# Mutating an antibody Fv against a Listeria SMI1/KNR4 family protein

The target was an SMI1/KNR4 family protein from Listeria, possibly a single domain of it.

Target sequence: MMKLSNPNGKVSEEDIQKFESINEFVLPQVYRAFLKDTNGGETEPSTFFISENEGASVLNSFFGLGDIYENLQDFIEIYDERLPDGFIPIGSDPGGNAICVSVNKDNSDNIYFWDHEEETENPNEMSNVFFLANDIEEFINNFYED

Starting Fv, with heavy (HC) and light (LC) chains each numbered sequentially: VH: DVQLQESGPSLVKPSQTLSLTCSVTGDSITIGYWSWIRKFPGNRLEYMGYVSYRGSTYYNPSLKSRISITRDTSKNQYYLDLNSVTTEDTATYYCANLNRYYWGQGTLVTVSA VL: DIVLTQSPATLSVTPGNSVSLSCRASQSVYYDLHWYQQKSHESPRLLIKYGRLSESGIPSRFRGRGRGTRFRLSINSVETEDFGMYFCQQNHKKFYTFGGGTKLEIK

Structure prediction before any mutation:
């Protein structure tokens, strides 16, 4: 059974709406509900498959909203202009890579792996981006113990 | 609790191969990037290279003809081999994960006749 | 290769005064620049990650700023335990490098 722990406390609907307004996007439905319910945190198990060629990795944590150690707003700034359009960094792995959710209409709620070692000058080429799941609930449900 | 521990000889003769082991506990070397760094007597740090979670390697160009970094995932260890050493390779050698900011204690290796 | 140039090489300061250390990258590393402190006979200790985020347990007198090619580490009201070596390190893409270091010593 998946365990999800949240050290950050919950966020209000108003907090999320302010976050969306500041960053000029609307969070996709499944991720928005996850953020409201959990506000980041760690999982057990936390290992996830990427692809045959990329192998697997481990989630450090999902970022949360608010004045916390690893927060969404800080990492949006850190990755500004580096991620494909409409991709929001929502977590990290031990390699310094990003777990992202899309706010785009065509792939809304989809979860991706962004490999920082293969970063290119044009992030929208997506050559270092790998699909993980249709939404964050599916992504977390696919975690396994290695 | 992640711990990295360097082991190997403290004295190596010129022209030989310097071989070190990093033993990792509390984390799997199949995740992330696993590096070797050295500190020279003048307190200068030099990044030597890494082995990645996929088994790929990257080496400092100044060392690329002499360096090899390998791993054994069944032992959760990774290794440094530096060929054809000279006295200028005398340094404290660290294993580290620079993306998670874990460092070993370092091991001094002296190269002398 | 991304070269990190630290200045000054040595900085002498009386405890209680504030200092600023510089790190310049030969090409943009965005925020992929980190600051370490190393005291004699110790492993390097992470102070600041991503140019500006303090590591857990680091005193608030250490502050980082910058992005791209120009970064600074400020130490407000230097304390006696702060003397030692300071290194910047970048991990942009595959090629990782360290700066040459700044020695912080008592004036």
């Amino acid at each position: 059974m998946m365990k999800l722990s949240n050290p950050n406390g919950k966020v209000s609907e108003e907090d999320i709406q302010k976050f969306e307004s500041i960053n000029e996007f609307v969070l996709p439905q499944v991720y928005r509900a996850f953020l409201k319910d959990t506000n980041g945190g760690e999982t057990e198990p936390s290992t996830f498959f990427i692809s045959e060629n990329e192998g697997a990795s481990v989630l450090n944590s999902f970022f949360g909203l608010g004045d916390i150690y690893e927060n969404l707003q800080d990492f949006i700034e850190i990755y500004d202009e580096r991620l494909p359009d409409g991709f929001i960094p929502i977590g990290s792995d031990p390699g310094g890579n990003a777990i992202c959710v899309s706010v785009n209409k065509d792939n809304s709620d989809n979860i991706y792996f962004w490999d920082h070692e293969e970063e290119t000058e044009n992030p929208n080429e997506m050559s270092n981006v790998f699909f993980l799941a249709n939404d964050i609930e599916e992504f977390i449900n696919n975690f396994y113990e290695d | 609790d992640v711990q990295l521990q360097e082991s190997g000889p403290s004295l190596v003769k010129p022209s030989q191969t310097l071989s070190l082991t990093c033993s990792v506990t509390g984390d799997s070397i199949t995740i992330g990037y696993w590096s070797w760094i050295r500190k020279f007597p003048g307190n200068r740090l030099e990044y030597m290279g890494y082995v990645s979670y996929r088994g790929s390697t990257y080496y400092n160009p100044s060392l690329k003809s002499r360096i090899s970094i390998t791993r054994d995932t069944s032992k959760n260890q990774y290794y440094l081999d530096l060929n054809s050493v000279t006295t200028e390779d005398t340094a404290t050698y660290y294993c580290a994960n620079l993306n998670r900011y874990y460092w070993g204690q370092g091991t001094l290796v002296t190269v002398s006749a | 290769d991304i070269v990190l140039t630290q200045s000054p090489a040595t900085l002498s300061v009386t405890p209680g005064n504030s200092v600023s250390l510089s790190c310049r990258a030969s090409q943009s590393v965005y925020y992929d620049l980190h600051w370490y402190q190393q005291k004699s006979h110790e492993s390097p200790r992470l102070l600041i990650k991503y140019g500006r985020l303090s590591e857990s347990g680091i005193p608030s007198r250490f502050r980082g700023r910058g992005r791209g090619t120009r970064f600074r580490l400020s130490i407000n009201s230097v304390e006696t335990e702060d003397f030692g070596m300071y290194f910047c390190q970048q991990n942009h893409k595959k090629f990782y490098t360290f700066g040459g270091g700044t020695k912080l010593e008592i004036k």

The structures and binding effects described here may be plausible, but all were computed and none was measured.

## 1. LC Asn91Leu + Lys94Asn

For this binder, LC Asn91Leu + Lys94Asn was predicted to hinder binding. LC Lys94 had packed against target Glu117 and formed a salt bridge with Glu118, whereas neutral Asn only grazed Glu117. LC position 91 stayed at the margin of target His116 either way. Removing a positive charge beside this acidic loop was the likely cost, and the starting design remained the template.

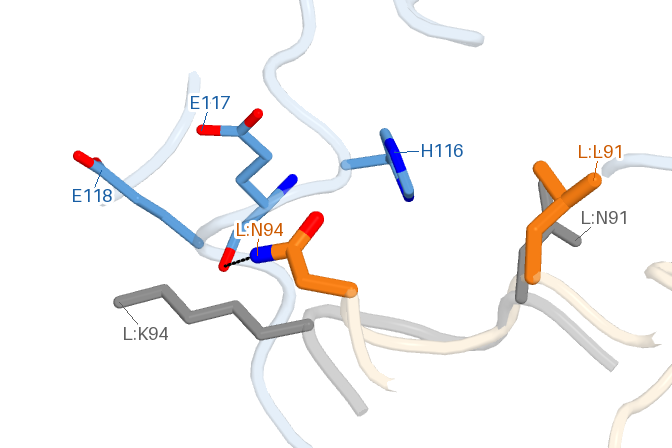
LC Asn91Leu + Lys94Asn near target His116, Glu117 and Glu118, with old side chains in gray, new ones in orange and target residues in blue. Each close-up shows one of several predicted models, with close polar atoms joined by dashes; the text follows the consensus of the predictions, so the two can differ.

## 2. HC Tyr53Ile + LC Lys49Val

When HC Tyr53Ile + LC Lys49Val was introduced into the template, predicted binding held steady. HC position 53 traded a hydrogen bond to target Glu54 for packing on Ser57. LC Val49 lost the lysine's hydrogen bond to target Tyr69 and salt bridge to Glu70. New hydrogen bonds, from HC Thr30 to target Asp146 and HC Asn99 to the target Pro94 backbone, may have compensated. Neither mutation was kept.

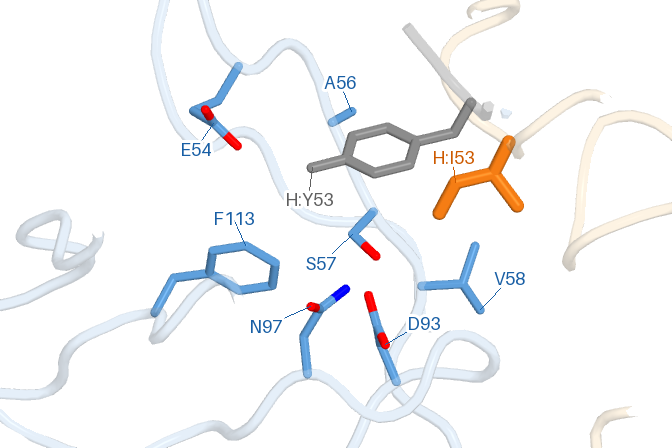
HC Tyr53Ile near target Glu54, Ala56, Ser57 and Val58.

## 3. HC Asn99Arg + LC Tyr30His

The mutant HC Asn99Arg + LC Tyr30His showed diminished binding in the prediction and was dropped. HC Asn99 had rested on target Pro94 and Gly95. Arg left Pro94 but hydrogen-bonded to the Gly95 backbone and His116. LC His30 packed on target Arg82 as Tyr had, while LC Lys93 stopped packing on target Glu119. These contacts did not clearly explain the decline.

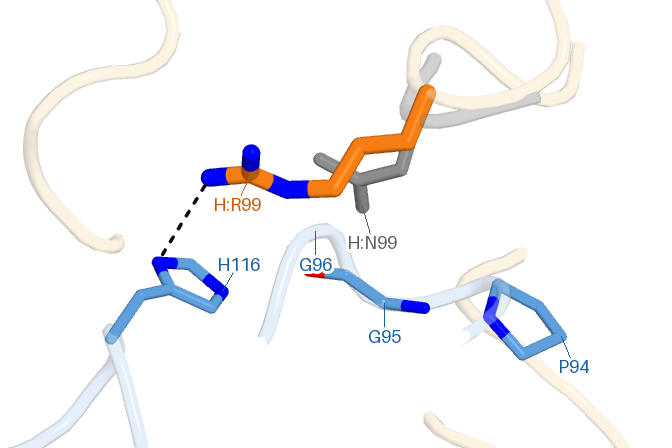
HC Asn99Arg near target Pro94, Gly95 and His116.

## 4. HC Ile31Tyr + LC Tyr31Ser

HC Ile31Tyr + LC Tyr31Ser was predicted to help binding, and this candidate became the template. HC Ile31 had touched target Val58 and Pro94. Tyr lay along the target's Ala56, Ser57 and Val58 strand and hydrogen-bonded to Asp146, a job suited to a broad ring with a polar tip. LC Ser31 kept target Ile78 but lost Glu77, and HC Tyr50 lost its hydrogen bond to target Glu117. The new tyrosine therefore looked the likelier source of the gain.

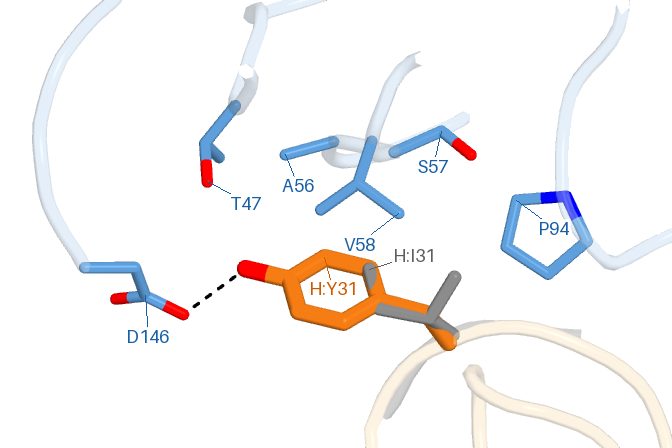
HC Ile31Tyr near target Ala56, Ser57, Val58, Pro94 and Asp146.

## 5. HC Tyr31Ile + LC Asn91Arg

When HC Tyr31Ile + LC Asn91Arg went into the new template, predicted binding declined. HC Ile31 returned to target Val58 and Pro94, giving up Ala56, Ser57 and Asp146. LC Arg91, like Asn, only brushed target His116. The result supported tyrosine at HC position 31, although the arginine could also have contributed. The template stood.

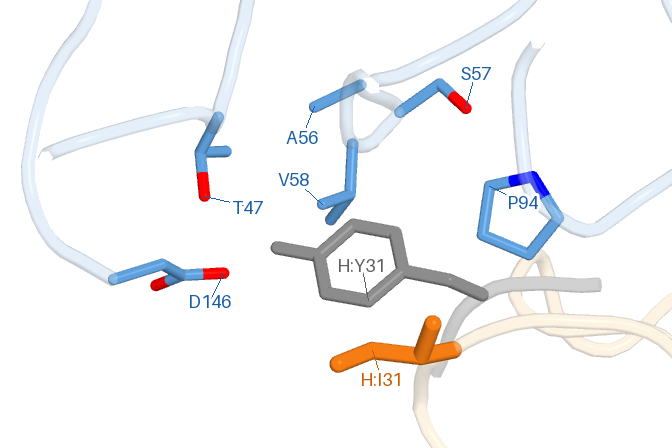
HC Tyr31Ile beside target Ala56, Ser57, Val58, Pro94 and Asp146.

## 6. HC Asn99Ser + LC Ser54Phe

The mutant HC Asn99Ser + LC Ser54Phe had weaker predicted binding and was set aside. In this template HC Asn99 covered target Gly95 and Gly96, while the shorter Ser reached only Gly95. LC Phe54 made no more of target Tyr69 than Ser had. Glycines leave backbone exposed for close packing, and Asn may have fitted it better than either Ser or Arg, though neither was tested alone.

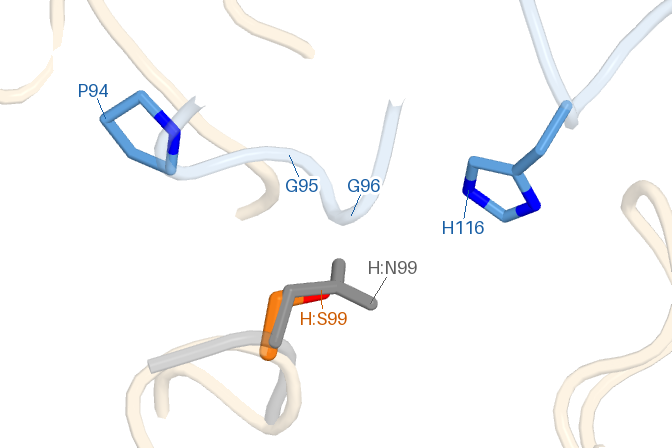
HC Asn99Ser near target Pro94, Gly95 and Gly96.

## 7. HC Tyr33Leu + Tyr58Thr

For this binder, HC Tyr33Leu + Tyr58Thr was expected to help binding, and both mutations entered the template. HC Leu33 packed on target Gly95 and Glu117 just as Tyr had, and HC position 58 had no lasting target contact before or after.

The changes lay nearby. HC Tyr50 gained packing and a hydrogen bond with target Glu117, LC Tyr96 lost its bond to that residue, and HC Arg54 added a salt bridge to target Asp115. The smaller side chains may have let their neighbors settle against the acidic loop.

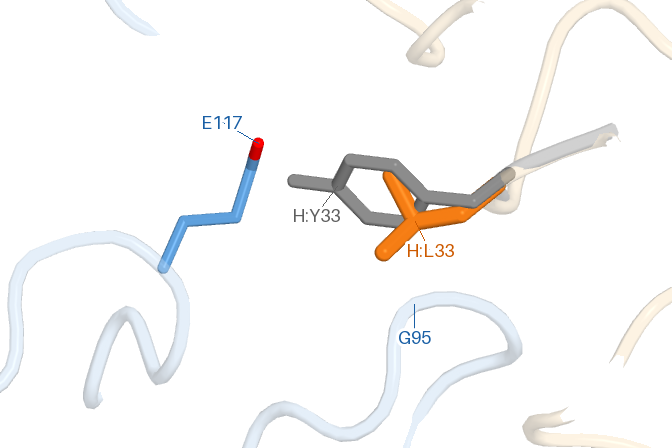
HC Tyr33Leu near target Gly95 and Glu117.

## 8. HC Tyr31Phe + Ser52Glu

With HC Tyr31Phe + Ser52Glu in the template, computed binding declined, so neither was retained. HC Phe31 kept the strand packing and added target Thr47, but had no hydroxyl for Asp146. HC Ser52 had skimmed target Glu117, while Glu made no stable contact. HC Arg54 also lost its salt bridges to target Glu54 and Asp115, possibly because the new carboxylate competed for its charge.

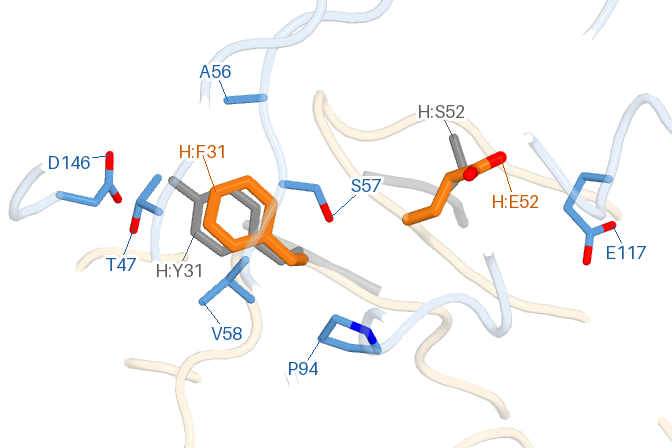
HC Tyr31Phe + Ser52Glu with target Thr47, Ala56, Ser57, Val58, Glu117 and Asp146.

## 9. LC Arg52Tyr + Glu55Asp

The mutant LC Arg52Tyr + Glu55Asp showed reduced binding in the model, leaving the template unchanged. LC Arg52 had formed salt bridges with Asp74 and Glu77 on a target helix. Tyr packed against and hydrogen-bonded to Asp74, but offered no charge and missed Glu77. Since LC Asp55 preserved the hydrogen bond to target Tyr69, the lost arginine was the more probable cause.

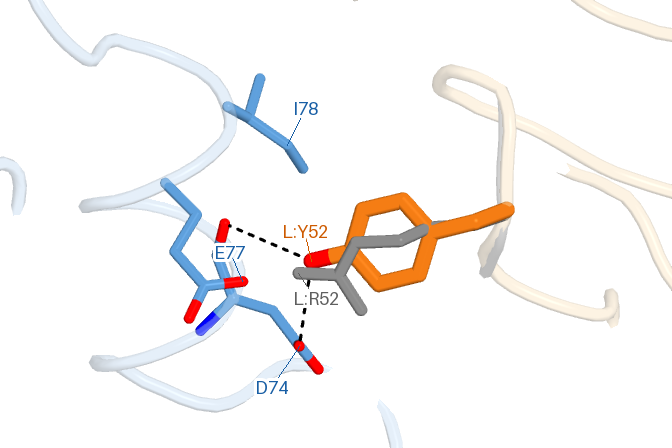
LC Arg52Tyr near target Asp74, Glu77 and Ile78.

## 10. HC Tyr31Ser + LC Asn91Arg

HC Tyr31Ser + LC Asn91Arg was predicted to hinder binding severely and was discarded. HC Ser31 retained only target Val58, although HC Tyr53 picked up Ala56 and Ser57. LC Arg91 lost the backbone hydrogen bond that Asn made to target His116 in this template. Candidate 5 shared that arginine and fell less, hinting that Ser served worse than Ile at HC position 31, though the templates differed.

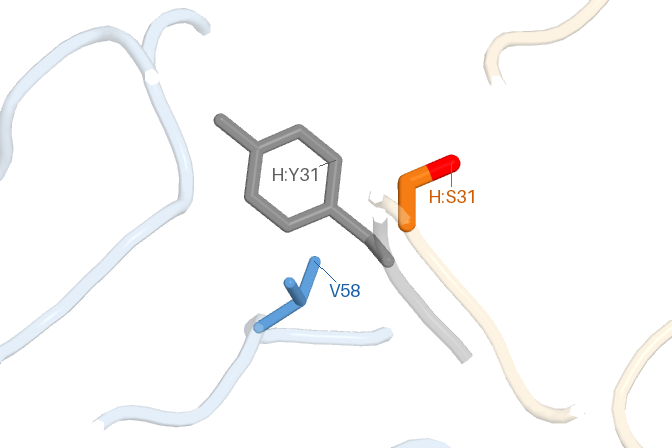
HC Tyr31Ser near target Val58, with the old binder laid onto the new pose.

## 11. HC Leu33Tyr + Arg54Glu

When HC Leu33Tyr + Arg54Glu was introduced, predicted binding dropped sharply, and the template was kept. HC Tyr33 touched target Gly95 and Glu117 as Leu had. HC Arg54 had been bridging target Glu54, Asp115 and Glu117, and the mutation replaced all of that with a negative charge close to target Glu54. The charge reversal probably dominated, although undoing HC Leu33 may have added to the loss.

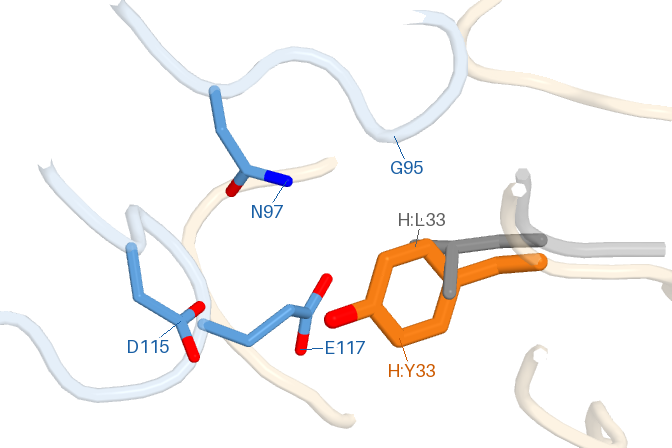
HC Leu33Tyr near target Gly95, Asp115 and Glu117.

## 12. HC Tyr31Ser + Arg54Glu

The mutant HC Tyr31Ser + Arg54Glu had greatly diminished predicted binding and went no further. The Fv shifted on the target, leaving HC Ser31 loosely near target Val58, Asn60 and Pro94, and HC Glu54 just grazing target Ala56. HC Tyr50 also let go of target Glu117. Losing the strand packing and the salt bridges together apparently left too little to hold the heavy chain in place.

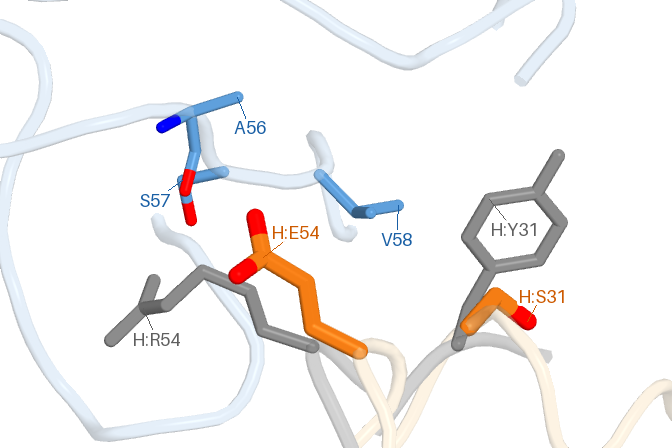
HC Tyr31Ser + Arg54Glu near target Ala56, Ser57 and Val58, with the old binder laid onto the new pose.

## 13. HC Arg54Tyr + Arg100Trp

For this binder, HC Arg54Tyr + Arg100Trp was computed to hinder binding heavily, so the template stayed. HC Tyr54 packed along target Asn53, Glu54 and Gly55 and made backbone hydrogen bonds, but the salt bridges were gone. HC Trp100 preserved the arginine's contacts with target Asn60 and Pro94. Together with the Glu candidates, this suggested that HC position 54 needed positive charge, though losing the charge at HC position 100 could also have mattered.

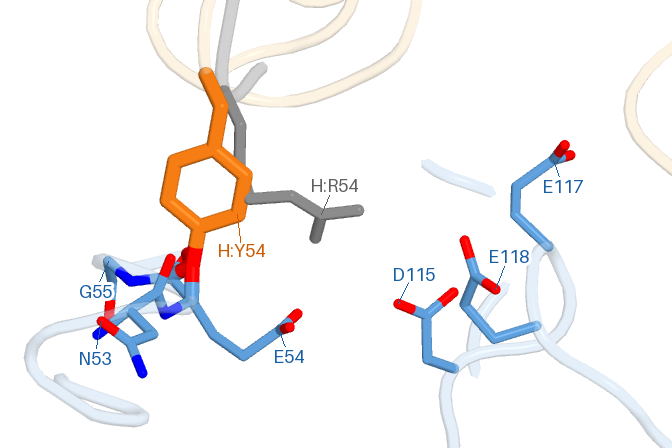
HC Arg54Tyr near target Asn53, Glu54, Gly55, Asp115 and Glu117.

## 14. HC Tyr31Phe + Gly32Lys

When HC Tyr31Phe + Gly32Lys was placed in the template, modelled binding declined steeply, and the pair was rejected. HC Phe31 packed on target Ser57, Val58 and Asp146 but lost Ala56 and the hydrogen bond. HC Gly32 had lain lightly against target Pro94 and Gly95, whereas Lys packed on Pro94. Its bulk may have disturbed the fit, since HC Asn99 lost target Gly96 and HC Arg54 lost its salt bridge to target Glu117.

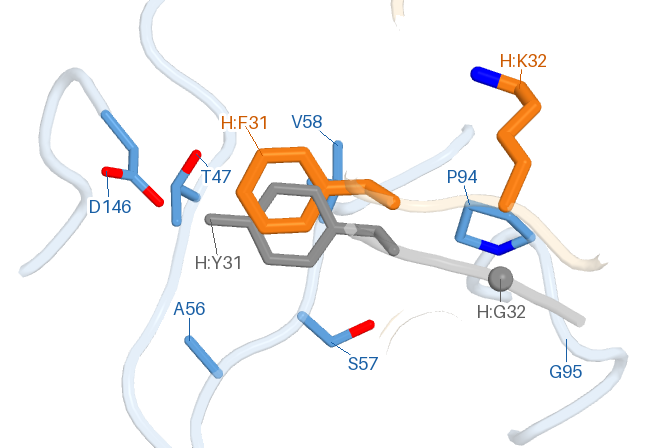
HC Tyr31Phe + Gly32Lys near target Ser57, Val58, Pro94, Gly95 and Asp146.

## The final design and what the target favored

Candidate 7 was the best overall, carrying HC Ile31Tyr + Tyr33Leu + Tyr58Thr and LC Tyr31Ser. Its predicted binding was far better than the starting design's, with a confidently modelled interface.

Final sequence: VH: DVQLQESGPSLVKPSQTLSLTCSVTGDSITYGLWSWIRKFPGNRLEYMGYVSYRGSTTYNPSLKSRISITRDTSKNQYYLDLNSVTTEDTATYYCANLNRYYWGQGTLVTVSA VL: DIVLTQSPATLSVTPGNSVSLSCRASQSVYSDLHWYQQKSHESPRLLIKYGRLSESGIPSRFRGRGRGTRFRLSINSVETEDFGMYFCQQNHKKFYTFGGGTKLEIK

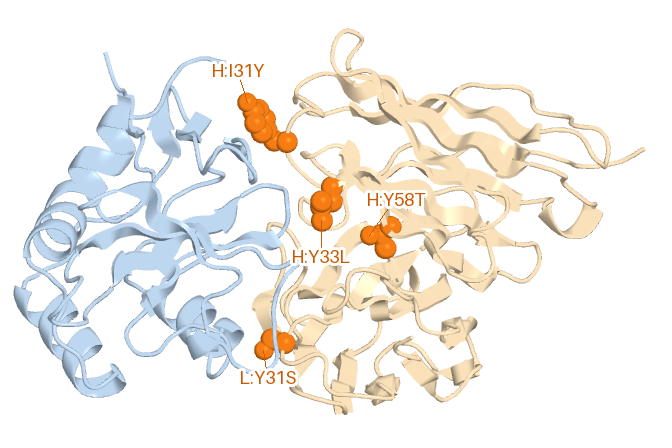
The final complex, with the target in pale blue, the binder in pale orange and side chains that differ from the start as orange spheres.

Because mutations came in pairs, the preferences at single positions were inferences. The predictions chiefly favored positive charges facing the target's acidic patches: HC Arg54 at Glu54, Asp115 and Glu117, LC Arg52 at Asp74 and Glu77, and LC Lys94 at Glu118. The salt bridge from LC Lys49 to target Glu70 appeared more dispensable.

They also favored Tyr at HC position 31, with its ring on target Ala56 to Val58 and its hydroxyl on Asp146. Around target Pro94 to Gly96, compact HC residues fared best: Gly32, Leu33 and Asn99. HC Tyr50 held target Glu117, while LC Tyr50 packed on target Phe75 and Ile78.

The predictions argued against acidic residues at HC positions 52 and 54, bulk at HC position 32, and Phe, Ile or Ser at HC position 31. They also disfavored trading the key arginines for aromatics, even when that brought new packing and hydrogen bonds.